The starting design was a 72-residue helical minibinder that rested its first two helices against a 2Fe-2S ferredoxin-type domain-containing protein from Mediophyceae.

Target sequence: MLTLAYFTHGSSSMFTGLSSAEATDPGAEAETVPIIYVDPLGKEHEVQAEIGKNLLDVAHDNDIELEGACGGELACATCHLVFEKEVYDTLPEKLDEEDDMLDLAFELTDTSRLGCQICVREDFAGIKVRIPDDGM

Starting binder sequence: SYRMRRIIHQGLRVHAMLPKRFRKRMVQFMKRYKRRGEKQPLIRYSEWLIRNGNLSRRNIRKIRRLIRMLRQ

Predicted starting complex, target first:
């Protein structure tokens, strides 16, 4: 599908924003997969997650309540997520810094990782990640 | 305990805004507090940061909150 159902409406009003709104370009791609965040109350939030984006940024971009006091580094211990075992077993090896941060986390599980350290892959389609209830 | 959870969360907020050179030691003192209840090393390091860290006003306010929570 190389064409979209909509076109620029040159007849409606000025197209002075041509340079800044490239998201409607038929040649642009924002490849996404569906991912489900399960909040501490058990409510499921399905989002379209951009491949290559980390799970903390995906949550924030979709207004999912996941704390991340990130300066863009391994300072996101508050972005603790719990993965399904099958997914967890495929994730990259943890850095020592991630282990240190997880040691400060509450409700730690055998399949816990920091969301800022895990980037969306195509094979994440349909996975559930759980936000633990840390009592805050 | 609920109090410890609140204190660790505040400490993580402080840690995230600290210059990198101070972060490792902050983590070490927070881990000692979580494991052993040791408040004083964390308080003393936090006070040292306020006096010597050349930190932003915002970061100093977060550290003062952490100290107040540890002392209550």
């Amino acid at each position: 599908m190389l064409t979209l159902a909509y076109f620029t409406h040159g007849s409606s009003s000025m197209f002075t924003g041509l340079s800044s709104a490239e998201a409607t370009d038929p040649g642009a791609e924002a490849e996404t997969v569906p991912i489900i965040y399960v909040d501490p109350l058990g409510k499921e939030h399905e989002v379209q997650a951009e491949i290559g984006k980390n799970l903390l940024d995906v949550a924030h971009d979709n207004d999912i309540e996941l704390e991340g006091a990130c300066g863009g580094e391994l300072a996101c211990a508050t972005c603790h997520l719990v993965f399904e075992k099958e997914v967890y077993d495929t994730l990259p090896e943890k850095l020592d810094e991630e282990d240190d941060m997880l040691d400060l986390a509450f409700e730690l599980t055998d399949t816990s990782r920091l969301g800022c350290q895990i980037c969306v892959r195509e094979d994440f389609a349909g996975i559930k990640v759980r936000i633990p209830d840390d009592g805050m | 305990s609920y109090r410890m959870r609140r204190i660790i969360h505040q400490g993580l907020r402080v840690h995230a805004m600290l210059p990198k050179r101070f972060r490792k030691r902050m983590v070490q003192f927070m881990k000692r507090y979580k494991r052993r209840g040791e408040k004083q090393p964390l308080i003393r390091y936090s006070e040292w940061l306020i006096r010597n860290g050349n930190l932003s006003r915002r970061n100093i306010r977060k550290i003062r909150r952490l100290i107040r929570m540890l002392r209550q």

Binder helix 1 lay mainly across target loops, with R5 forming a salt bridge to target E107, H9 hydrogen bonding to target D134, and L12 resting on target A77. Helix 2 followed a helical stretch of the target from D100 to L104, where binder V27 and M30 supplied nonpolar contacts and K31 paired with target D100 and D103. All structures and binding effects described here were computed rather than measured.

R5M, in helix 1, was predicted to diminish binding. The arginine had lain against target F106 and D134, paired with E107 and hydrogen bonded to the D134 backbone. Methionine kept the F106 contact and reached G135, but it had no charged tip to make either polar interaction, which probably explained the loss.

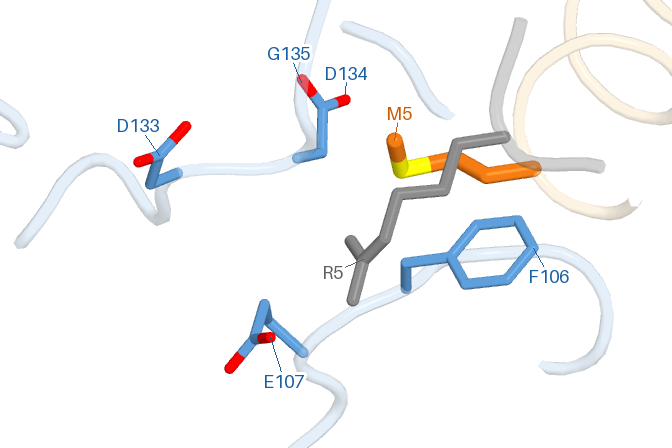
R5M near target F106, E107, D134 and G135, with the old side chain in gray, the new one in orange and target residues in blue. Here and below, any dashes link polar atoms that lie close in one sampled model; the discussion ignores those that don't recur across predictions.

Predicted affinity was essentially unchanged by R23Y, in helix 2. The arginine had no stable contact with the target, and the tyrosine only grazed target A75, while binder L12 lost its contact with target A77. The starting design remained the current lead.

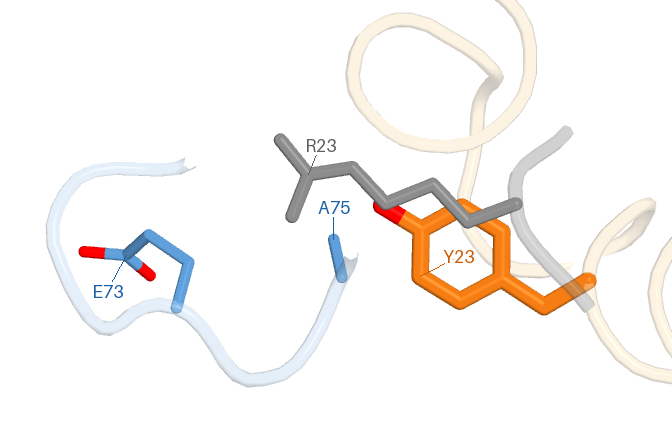
R23Y beside target E73 and A75.

R23Q likewise left predicted binding about the same. Glutamine, like tyrosine, merely brushed target A75. Neither an aromatic ring nor a neutral amide seemed to find much to engage at this edge of the interface, and neither was kept.

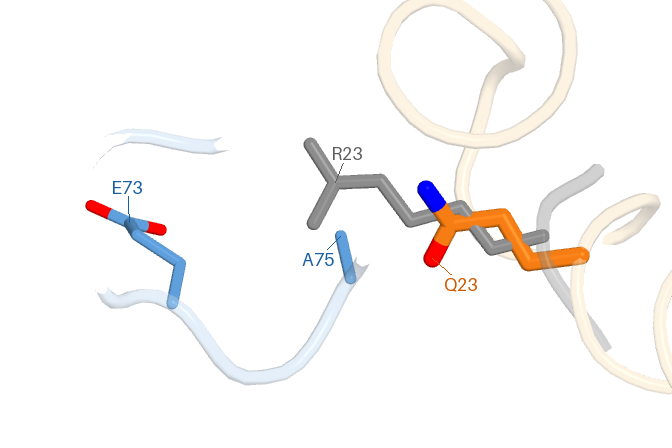
R23Q beside target E73 and A75.

P41A, in helix 3, was expected to have little effect on affinity. Neither proline nor alanine made lasting contact with the target. Elsewhere, binder R5 gained a contact with target G135 and binder L12 lost target A77, with no evident net consequence.

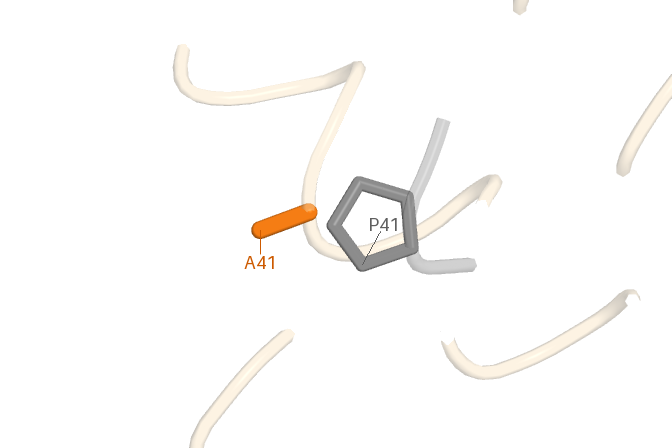
P41A, with no target residue close enough to be drawn.

With R13P, predicted binding was weaker. The arginine had only skimmed target A69, and proline made no sustained contact. Binder R5 also stopped packing against target D134, and L12 against target A77. Proline lacks the backbone NH needed for helical hydrogen bonding, so it may have disturbed helix 1 and the side chains it presented.

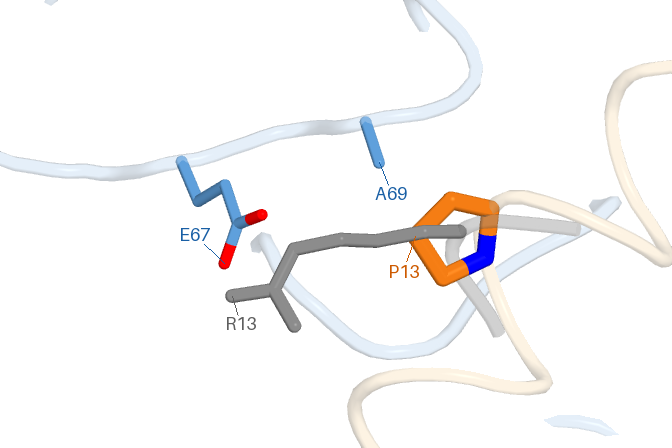
R13P near target E67 and A69.

H15L was predicted to boost binding, and it became the current lead. Both histidine and leucine at this helix 1 position lay against target M101, so a change of partner did not account for the gain. A plausible reading was that a nonpolar side chain suited the methionine surface better than a polar ring, which is more costly to withdraw from water.

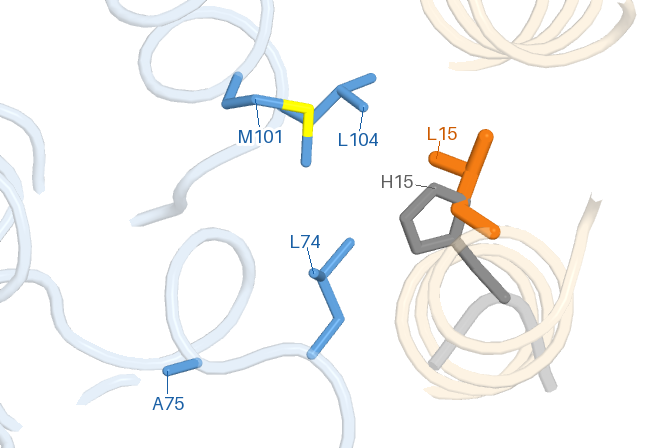
H15L among target L74, A75, M101 and L104.

M30T+K34W, in helix 2, was expected to reduce affinity sharply. In the current lead, M30 covered target L104, while K34 lay along target L104 and F106 and hydrogen bonded to the backbone of D103 and A105. The variant could not be placed on the target with confidence, so its contacts were unknown. Shortening one side chain and replacing the other with a bulky ring could each have been disruptive, but their effects could not be separated.

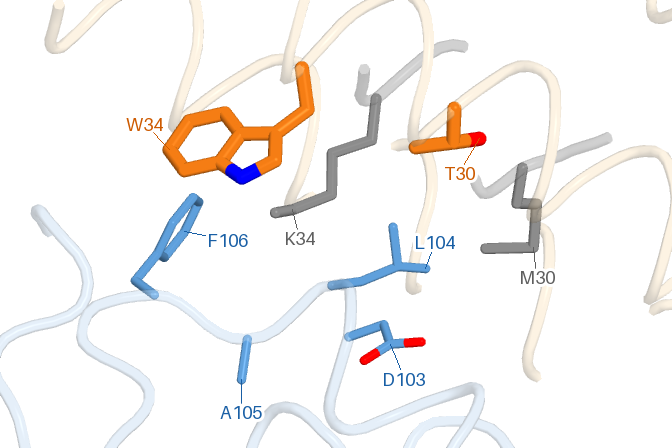
M30T+K34W near target D103, L104, A105 and F106.

Predicted affinity was much lower with R5L. Leucine touched target F106, G135 and M136 but gave up the E107 salt bridge and the hydrogen bond to the D134 backbone. Binder H9 also lost its hydrogen bond to target D134, L12 lost target A77 and V27 lost target D100, although R23 gained target A75. Together with R5M, this suggested that nonpolar contact could not replace the polar anchoring of arginine.

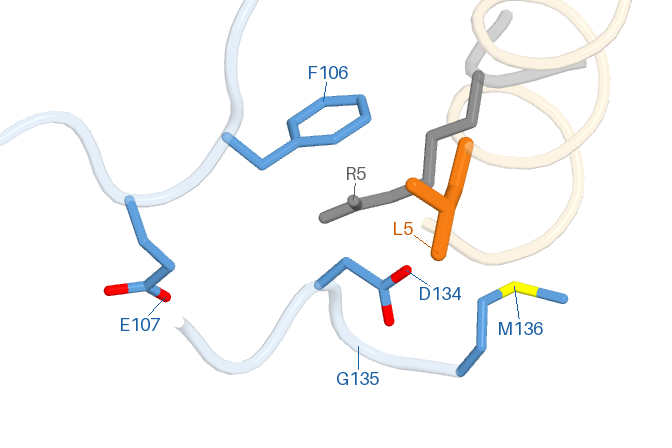
R5L near target F106, E107, D134, G135 and M136.

M17K made no appreciable difference to predicted binding and was not retained. Methionine at this helix 1 position had no regular target partner, and lysine made only glancing contact with target A69. The added positive charge formed no salt bridge, despite the acidic residues in that target loop.

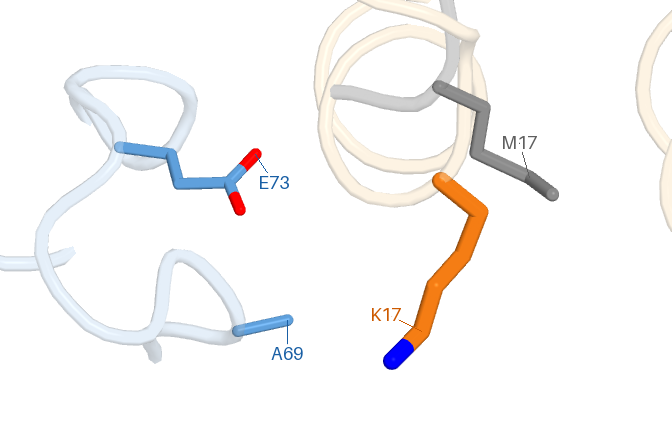
M17K near target A69 and E73.

R58E+R65E was about level with the current lead by the score. Both positions lay in helix 4, and neither engaged the target as arginine or as glutamate. Reversing two charges away from the interface thus appeared to matter little, and the lead still carried only H15L.

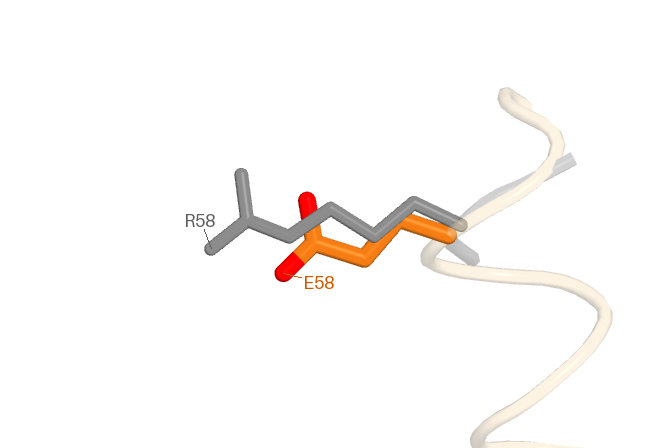
R58E, with the old binder laid onto the new pose and no target residue near enough to draw.

L12F was expected to enhance affinity and joined H15L in the current lead. Leucine had contacted target A77 and L104, and phenylalanine kept both while extending to C76 and T78. Binder V27 also picked up a contact with target M101. The broader ring probably filled the space between the target's cysteine-bearing loop and its helix more completely.

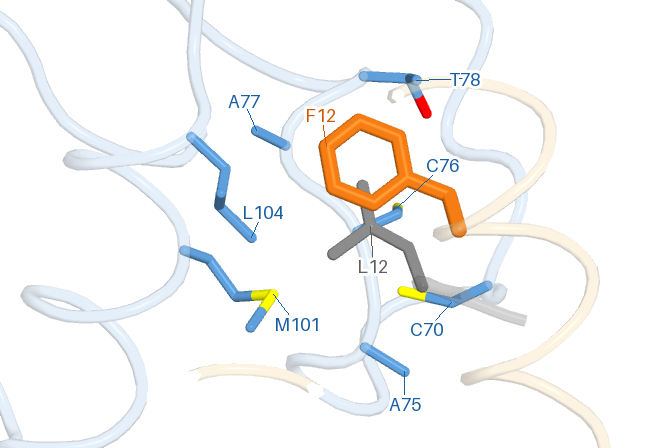
L12F among target C76, A77, T78, M101 and L104.

Predicted binding was stronger with R13Y+R65E, and both mutations were carried forward. R13 had no stable contact in the preceding lead, whereas tyrosine hydrogen bonded to target E67 and lay against A69, a suitable use of a ring with a polar tip. Binder H9 also gained packing and a hydrogen bond with target E67. Position 65 remained out of contact. The new interactions thus clustered around position 13, but neither mutation was tried alone, so the gain could be assigned only to the pair.

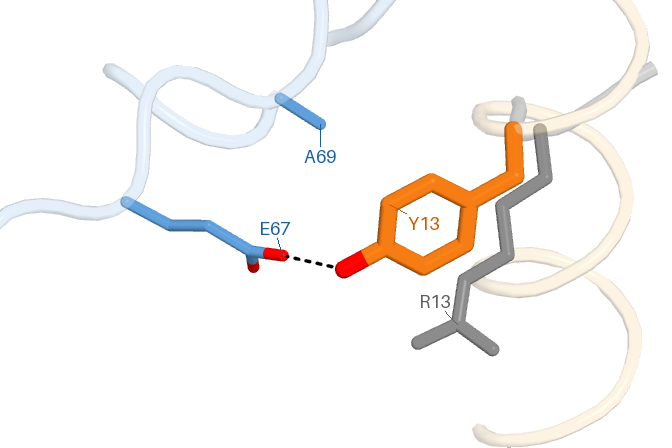
R13Y beside target E67 and A69.

I8V, in helix 1, left predicted affinity roughly where it was. Isoleucine had touched target L104 and F106, while valine, one carbon smaller, reached only F106. The L104 contact therefore seemed dispensable at this position, although the lead kept isoleucine.

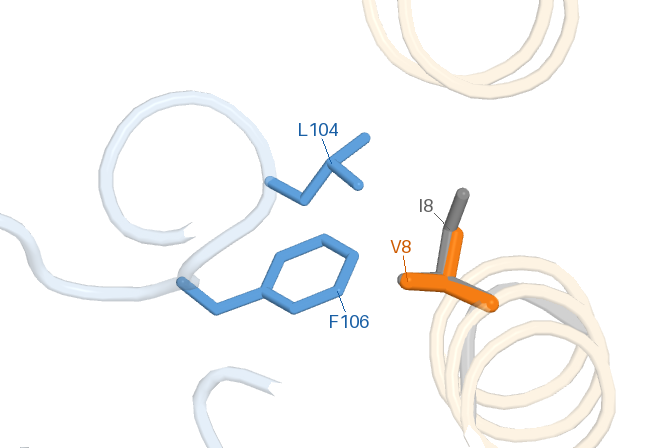
I8V beside target L104 and F106.

F12L+L15H, which restored the starting residues at both positions, was predicted to diminish binding greatly. Leucine 12 retained target C76, A77 and L104 but lost T78. Histidine 15 kept the contacts that leucine now made with target A75 and M101, and even added a hydrogen bond to the A75 backbone. That bond evidently did not compensate, and the result agreed with the earlier predicted gains from L12F and H15L individually.

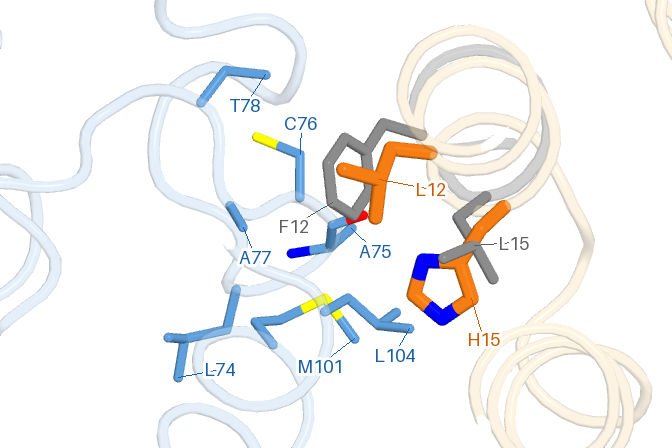
F12L+L15H among target A75, C76, A77, T78, M101 and L104.

F12M+L15H was also far inferior to the current lead by the score. Methionine, like leucine, reached target C76, A77 and L104 but missed T78. Histidine again hydrogen bonded to the target A75 backbone, and binder Y13 gained packing against target E67. A flexible chain may have been a poor substitute for the aromatic ring, but the accompanying histidine prevented a verdict on methionine alone.

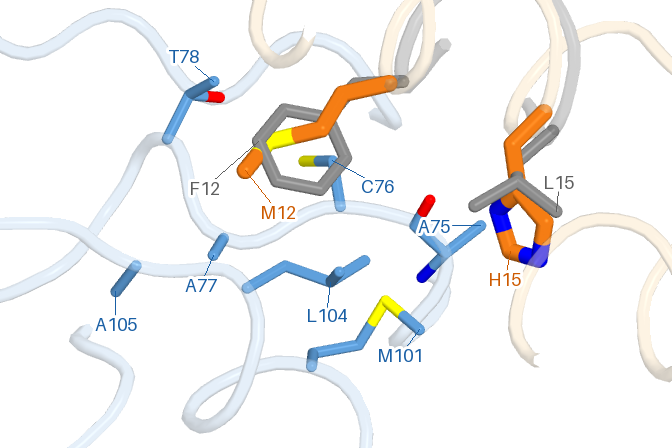
F12M+L15H among target A75, C76, A77, T78, M101 and L104.

K34L was expected to reduce affinity. Leucine preserved the contacts with target L104 and F106 but lost the hydrogen bonds to the backbone of D103 and A105. Lysine apparently served two purposes, with its hydrocarbon stem covering nonpolar surface and its amino group meeting backbone carbonyls at the end of the target helix. Leucine could serve only the first.

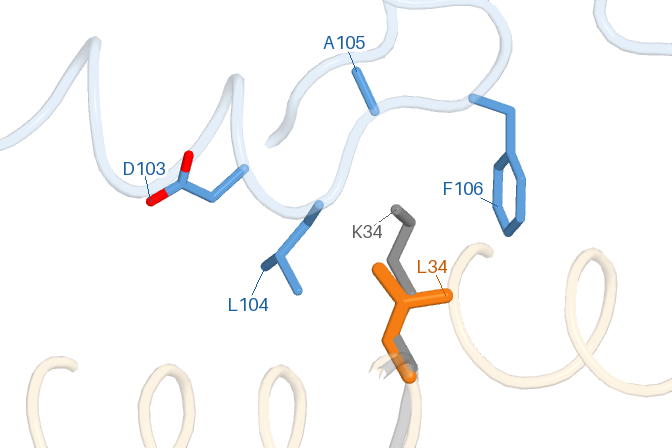
K34L near target D103, L104, A105 and F106.

With H9F, predicted affinity was lower. Histidine had hydrogen bonded to target E67 and rested against E67 and M136. Phenylalanine kept M136 and added T78, F106 and D134, but lost E67 altogether. The wider contact presumably did not repay the lost hydrogen bond and the placement of a nonpolar ring beside an aspartate.

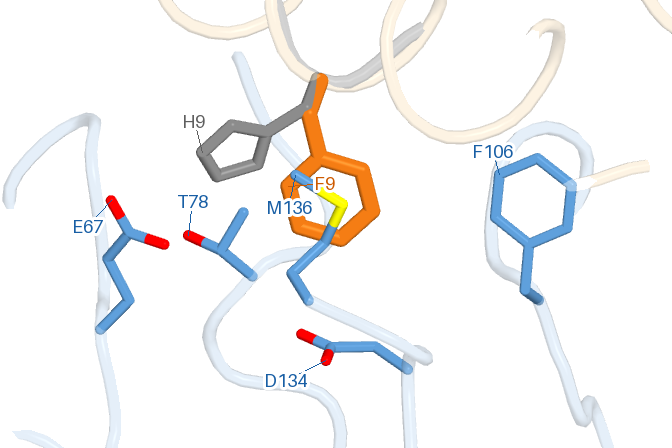
H9F among target E67, T78, F106, D134 and M136.

The best design overall carried L12F+R13Y+H15L+R65E. Its predicted binding was far stronger than that of the starting design, and its interface was modelled with confidence.

Final binder sequence: SYRMRRIIHQGFYVLAMLPKRFRKRMVQFMKRYKRRGEKQPLIRYSEWLIRNGNLSRRNIRKIRELIRMLRQ

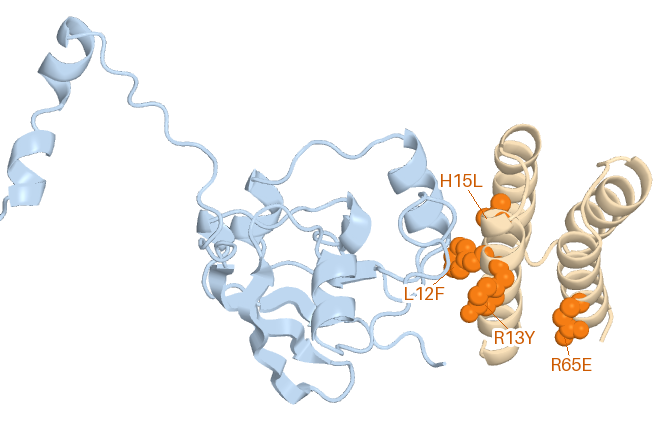
The whole final complex, with the target in pale blue, the binder in pale orange and the side chains that differ from the start as orange spheres.

The predictions favored a nonpolar center on binder helix 1, with phenylalanine at position 12 spanning target C76, A77, T78 and L104, and leucine at 15 against target A75 and M101. Around this center they favored side chains that combined packing with polar bonds: arginine at 5 for target E107 and the D134 backbone, histidine at 9 for target E67, and lysine at 34 for the backbone of target D103 and A105. Tyrosine at 13 also engaged target E67, although its benefit was seen only alongside R65E. Binder V27, M30 and K31 held the target helix in the final model, with K31 pairing with D100 and D103, but none was varied alone.

The substitutions tried at binder positions 8, 17, 23, 41 and 58 had little predicted effect, even though R23 paired with target E73 in the final model. The changes to avoid, according to the predictions, were proline at 13, a return to smaller or more polar residues at 12 and 15, the M30T+K34W pair, and nonpolar replacements at 5, 9 or 34 that sacrificed hydrogen bonds or a salt bridge.